Side-chain edits to a minibinder against a bacterial CheW-like protein

The site on this bacterial CheW-like domain-containing protein posed a mixed chemical problem. Formed mostly by strands, it set aliphatic side chains among charged groups and exposed backbone, so a partner had to cover greasy surface without stranding polar atoms away from water. Nothing was measured at the bench: all structures and binding outcomes were computed.

Target sequence: MLQFLCFYVDDEEYALELSVIAEIIKLRDITDVPHIPDFMAGIISLRGEIIYIMNLQKRLSLKKRDITPENRIIIALAETKIGLVKMGLMADRIVGVVRVNSKNIEPTTNIQGGTCSRFIKGVIHYKGRLIIMLNLPVLLETEEAAV

Starting binder, 74 residues: DKEKLKELLEKAYKEAKEQGQKGADEVKKEFEEAIEKGPEALEKAFEAFSKNVKKMSKDEKAAWIIMLIALLEQ

Predicted structure:
Amino acid sequence: MLQFLCFYVDDEEYALELSVIAEIIKLRDITDVPHIPDFMAGIISLRGEIIYIMNLQKRLSLKKRDITPENRIIIALAETKIGLVKMGLMADRIVGVVRVNSKNIEPTTNIQGGTCSRFIKGVIHYKGRLIIMLNLPVLLETEEAAV
Amino acid sequence: DKEKLKELLEKAYKEAKEQGQKGADEVKKEFEEAIEKGPEALEKAFEAFSKNVKKMSKDEKAAWIIMLIALLEQ
Repeated sequence: MLQFLCFYVDDEEYALELSVIAEIIKLRDITDVPHIPDFMAGIISLRGEIIYIMNLQKRLSLKKRDITPENRIIIALAETKIGLVKMGLMADRIVGVVRVNSKNIEPTTNIQGGTCSRFIKGVIHYKGRLIIMLNLPVLLETEEAAV
Repeated sequence: DKEKLKELLEKAYKEAKEQGQKGADEVKKEFEEAIEKGPEALEKAFEAFSKNVKKMSKDEKAAWIIMLIALLEQ
């Protein structure tokens, strides 16, 4: 059985493996940082640690949504080629945790009919819901790594 | 409001048990104690997740997150 944190960005439900989740916090003031990519919202200080915050609406090329009391920051921790990276992800609303069998996960290699974003690693079928699995390492790639 | 927080916690606990999350009893107890002690203790309980995550089983982590999500609604 595999476990995922599920959350909305715009009108679509997304998931991250529970293993990469370090913390979930309420939205707080984000400090602007000049000369960073448009999809980066800025930074926060969390117990003395500086954490970059990604605007998932912008990273995924989705519609901008107004800030609400339901907004959360997901603190994710992923191993990358340059080491362990901690990043905040702005979610519009957290749905919950799901536990699914691997048979309910359709990898992107099986998805027919079109362009599949490189940010997507699969789709979870759960109780009539289609939940988009994000590829966290690819989300964290910088423009330098992509060039 | 302690009574509202306890209601949210009980609902989240039942969800974790229905999912078969082992360790939900222990996690519930920790949040109950924090709710009784007040807002500062509750905030420290939220932070304790990141401090203890390496020692948690997968089910304990899931139960913790389920209950945390519910309590953050307040």

Binder helix 4 initially laid I65, I66, I69 and L72 against a patch that included target L18, I21, I24, I94 and V97, while helix 3 met target E23 and R47. Below, residues belong to the binder unless marked as the target's.

The predicted affinity of K61F/A62F, set against the starting design, came out far behind. In helix 4, K61 had hydrogen-bonded to the backbone of target L18, S19 and I21, and A62 had grazed target Q3, L18 and V97. The variant could not be placed reliably. Phenylalanine cannot supply those bonds at 61 and may have crowded the interface at 62.

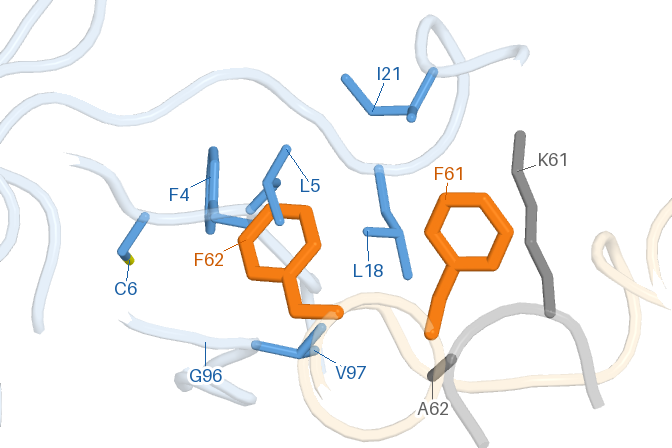
K61F/A62F laid onto the earlier pose near target L5, L18, I21 and V97, with old side chains gray, new ones orange and target residues blue. In every panel, a dashed line is a polar contact in that particular model; the text follows the consensus of the predictions, so the two can differ.

V53A was a winner for predicted binding, by a wide margin, and became the running best. Neither side chain at this helix 3 position touched the target consistently, so contacts did not explain the gain. Alanine's smaller size or greater helix propensity may have helped.

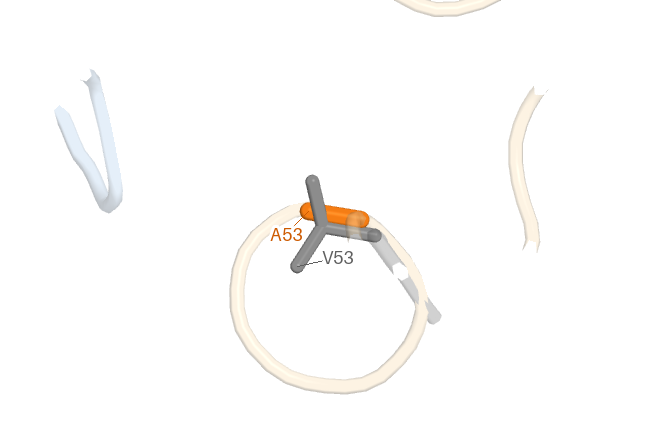
V53A, with no target residue close enough to draw.

The Q19M/E43D variant was predicted to bind much less strongly than the running best. Q19, in helix 1, had hydrogen-bonded to the backbone of target V97 and, through its own backbone, to target R99. E43, in helix 3, had no regular partner. Methionine lacks glutamine's amide, but the variant's placement was uncertain and this step could not separate the edits.

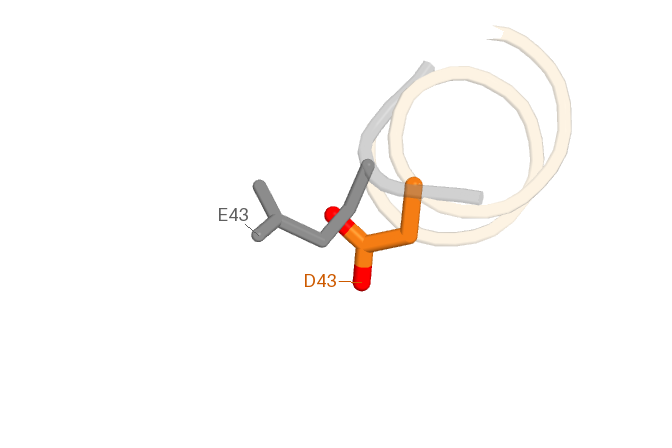
E43D laid onto the earlier pose, with no target residue in range.

For F49N/L72W, the computed verdict was a greatly impaired binder. F49 in helix 3 had only brushed target I21, A22 and E23, whereas L72 had rested against target I24, K26 and R72. No dependable arrangement emerged. Asparagine may have weakened the binder's own packing, or tryptophan may have been too bulky.

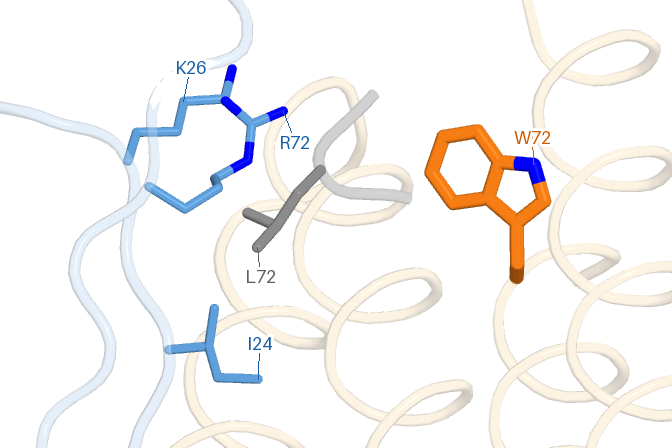
L72W laid onto the earlier pose beside target I24, K26 and R72.

Modelled binding by E47D/I66L trailed far behind that of the running best. E47 in helix 3 had leaned on target R47, and I66 on target V97, but the variant found no clear position. Both edits preserve chemical class, suggesting that reach or branching mattered at one or both sites.

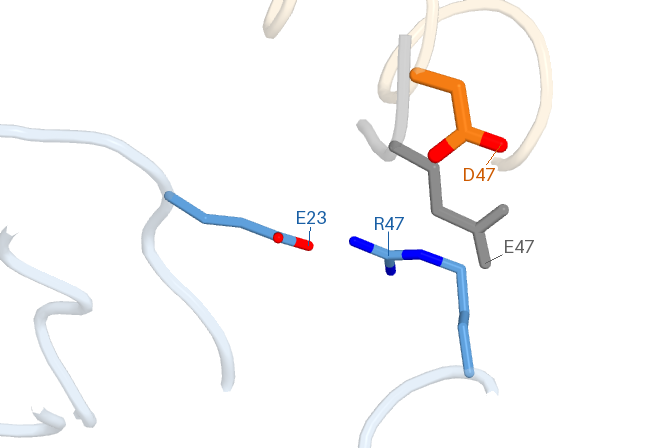
E47D laid onto the earlier pose beside target E23 and R47.

The predicted affinity of S50Y/I66A came out far below the running best. In helix 3, Y50 kept serine's contact with target E23 but traded a hydrogen bond to target R47 for one to the backbone of target I24. A66 scarcely reached target V97, and Q21 lost its bond to target Q3. Reduced hydrophobic cover was one plausible cause.

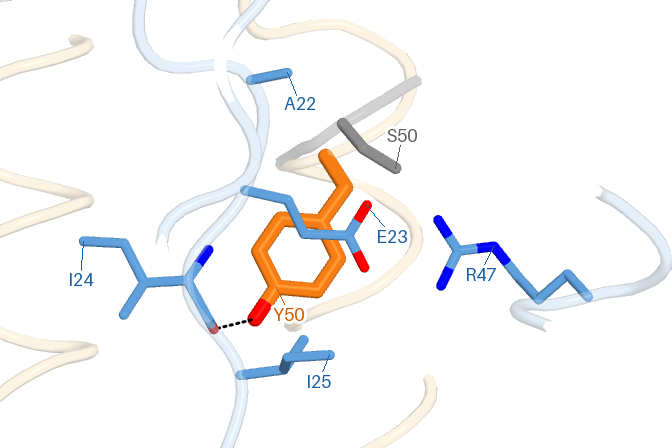
S50Y with target A22, E23, I24, I25 and R47.

I65G was a heavy loser for predicted binding. I65 had nestled against target L18, I21 and V97, and without it the complex was poorly defined. Glycine removes that nonpolar surface and tends to loosen helices, and either effect could account for the loss.

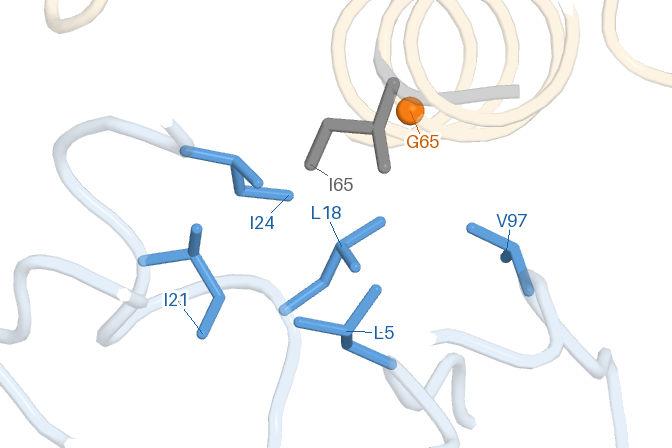
I65G laid onto the earlier pose among target L5, L18, I21, I24 and V97.

The Q21R/D59L variant was predicted to bind far more weakly. Loop residue Q21 had hydrogen-bonded to target Q3 and R99, while D59 in helix 4 had bonded to the same glutamine and formed a salt bridge with the same arginine. New contacts could not be assigned. Adding a cation and removing an anion beside target R99 was probably unfavorable.

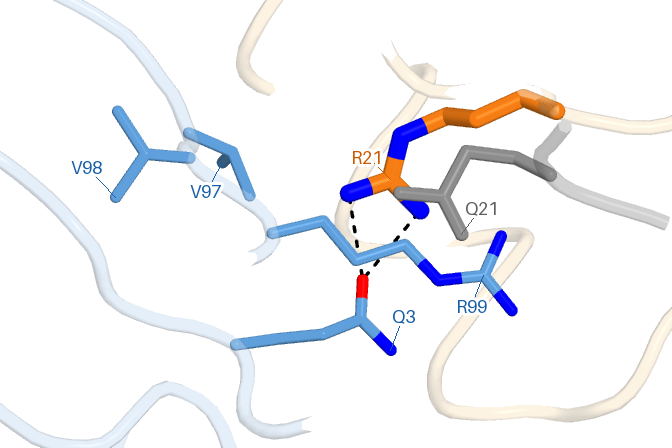
Q21R with target Q3, V97, V98 and R99.

For E43D alone, the computed verdict was a severely impaired binder. E43 had made no lasting target contact and the variant had no trustworthy placement, so contacts offered no explanation. This edit could therefore have sufficed for the earlier Q19M/E43D loss.

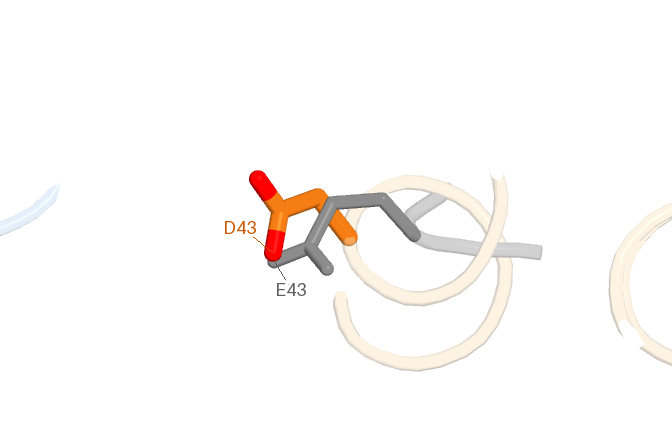
E43D, with no target residue near enough to show.

Predicted binding by E43D/K54R surpassed that of the running best, and both edits were carried forward with V53A. Neither helix 3 position had engaged the target before. Now D43 formed a salt bridge with target R47 and L68 gained contact with target E23, although R54 had no steady partner. Comparison with the previous step implied that K54R turned the outcome in the presence of D43, perhaps by shifting how the helix sat.

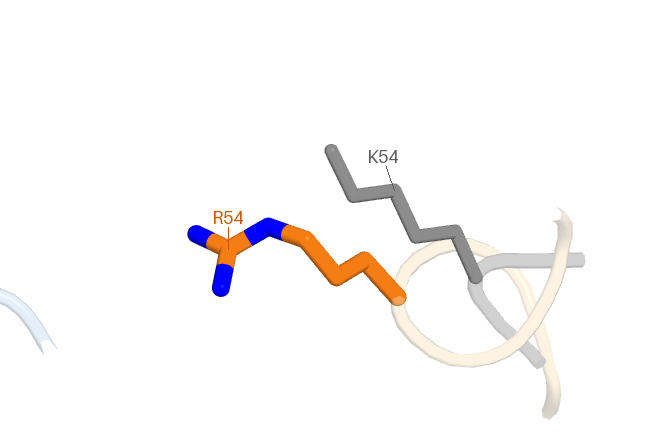
K54R, with no target residue within drawing distance.

The computed affinity of L72T, set against the new running best, came out far behind. Threonine retained the backbone hydrogen bond to target R72 but lost leucine's packing against target I24, I25 and R72. A new bond from the K58 backbone to target Q3 did not compensate. The end of helix 4 apparently needed a longer nonpolar side chain.

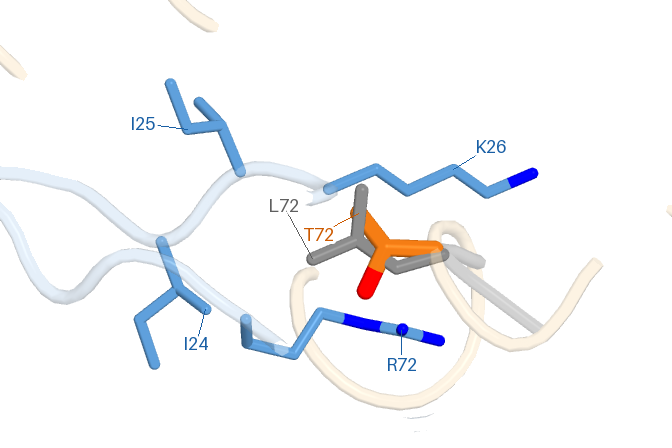
L72T with target I24, I25, K26 and R72.

E47D/S50N lost by a wide margin in predicted binding. E47 had lain against target R47, and S50 had touched target E23 and hydrogen-bonded to the backbone of target A22. The variant's position was unresolved. E47D had now featured in two large losses, though neither isolated it.

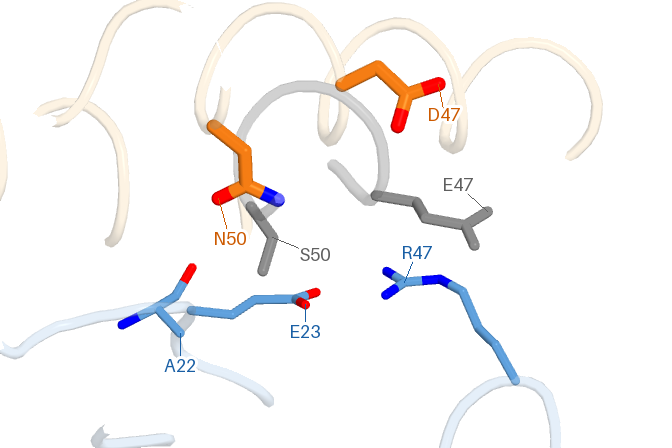
E47D/S50N laid onto the earlier pose beside target A22, E23 and R47.

The A62V/L68I variant was modelled as binding much less strongly. A62 had skimmed target Q3, L18 and V97, and L68 had covered target E23 and I24. No convincing complex formed. Both replacements branch at the beta carbon, which may have strained helix 4 or crowded its approach.

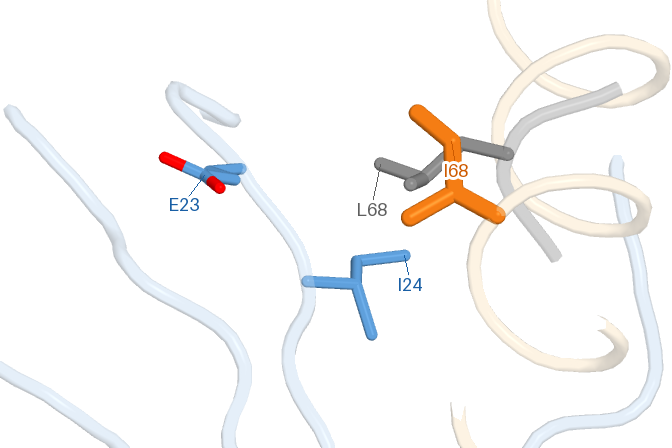
L68I laid onto the earlier pose beside target E23 and I24.

For W64L, the predicted verdict was a much poorer binder. W64 in helix 4 had only lightly touched target A22 and E23, and leucine made no persistent contact. Hydrogen bonds from Q21 to target R99 and from S50 to the backbone of target A22 also disappeared, suggesting that the large ring supported the wider interface.

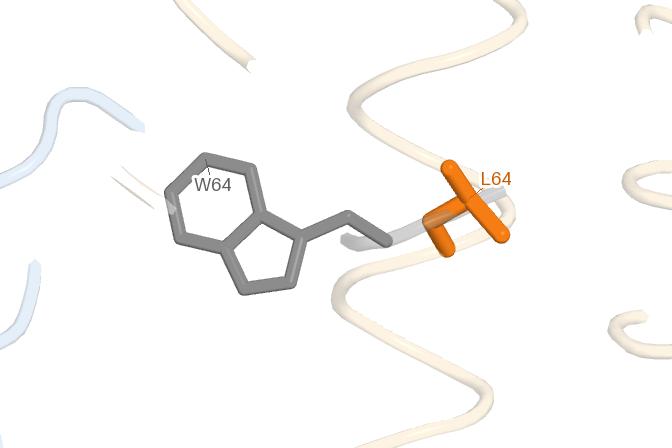
W64L, with the old binder laid onto the new pose and no target residue in range.

Computed binding by D1S/L68N surpassed that of the running best, and both edits were kept. N68 gave up leucine's contact with target E23 but stayed against target I24 and hydrogen-bonded to its backbone. D43, A53 and K61 gained packing with target R47, A22 and L18, respectively. Meanwhile S50 and L72 lost hydrogen bonds to target A22 and R72, and I69 left target G96. Position 1 had no steady contact before or after, making the amide's pairing with strand backbone the likelier cause, though it was not tested alone.

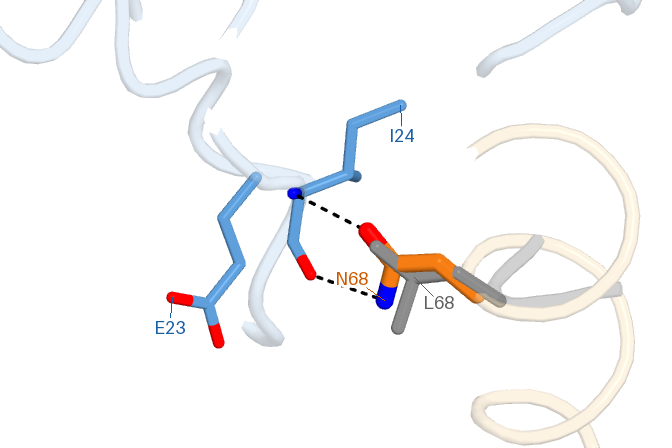
L68N with target E23 and I24.

The predicted affinity of Q19M/D43E came out about even with the running best, which was retained. M19 exchanged the hydrogen bond to target V97 for packing against target V97 and V98, keeping its backbone bond to target R99. E43 preserved the salt bridge to target R47 without the packing, and D59 lost its bridge to target R99. Gains and losses may have cancelled.

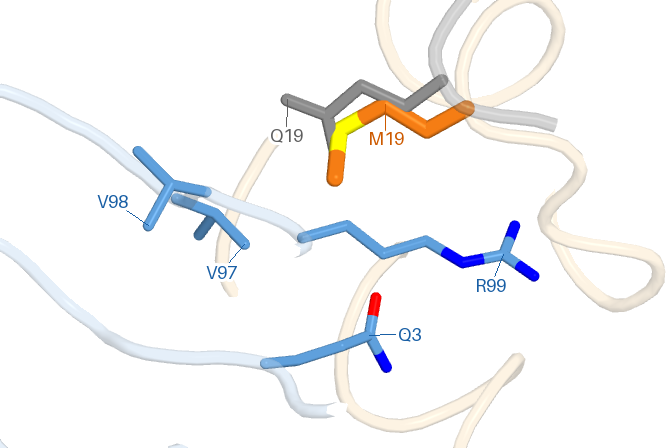
Q19M with target Q3, V97, V98 and R99.

The best design overall carried D1S/E43D/V53A/K54R/L68N. It was predicted to bind far better than the start, with a confidently modelled interface.

Final sequence: SKEKLKELLEKAYKEAKEQGQKGADEVKKEFEEAIEKGPEALDKAFEAFSKNARKMSKDEKAAWIIMNIALLEQ

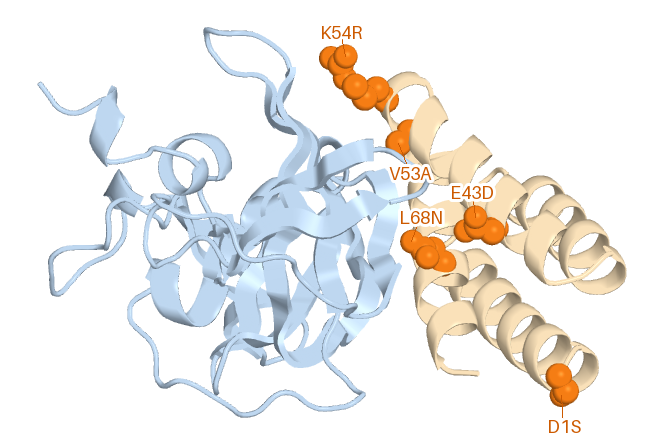
The final complex, with the target pale blue, the binder pale orange and side chains that differ from the start as orange spheres.

The predictions favored an aliphatic face on helix 4: I65 against target L18, I21 and V97, I66 against target V97, I69 against target I24 and I94, and L72 against target I24, I25 and R72. Alongside it, they favored hydrogen-bonding side chains for exposed backbone, with K61 reaching target L18, S19 and I21, W64 reaching target A22, and N68 reaching target I24. On helix 3, small S50 and A53 suited target E23 and A22.

At the rim, the favored design matched charges, pairing D43 with target R47, D59 with target R99, and R54 with target E79, beside target L77 and L84. E47 rested on target R47, Q21 bonded to target Q3 and R99, and position 19 tolerated methionine alongside D43E. The predictions argued against glycine at 65, threonine at 72, leucine at 64, and D43 without R54. Less certainly, because those edits came in pairs, they disfavored enlarging A62, shortening E47, or replacing Q21, F49, S50, D59, K61 or I66.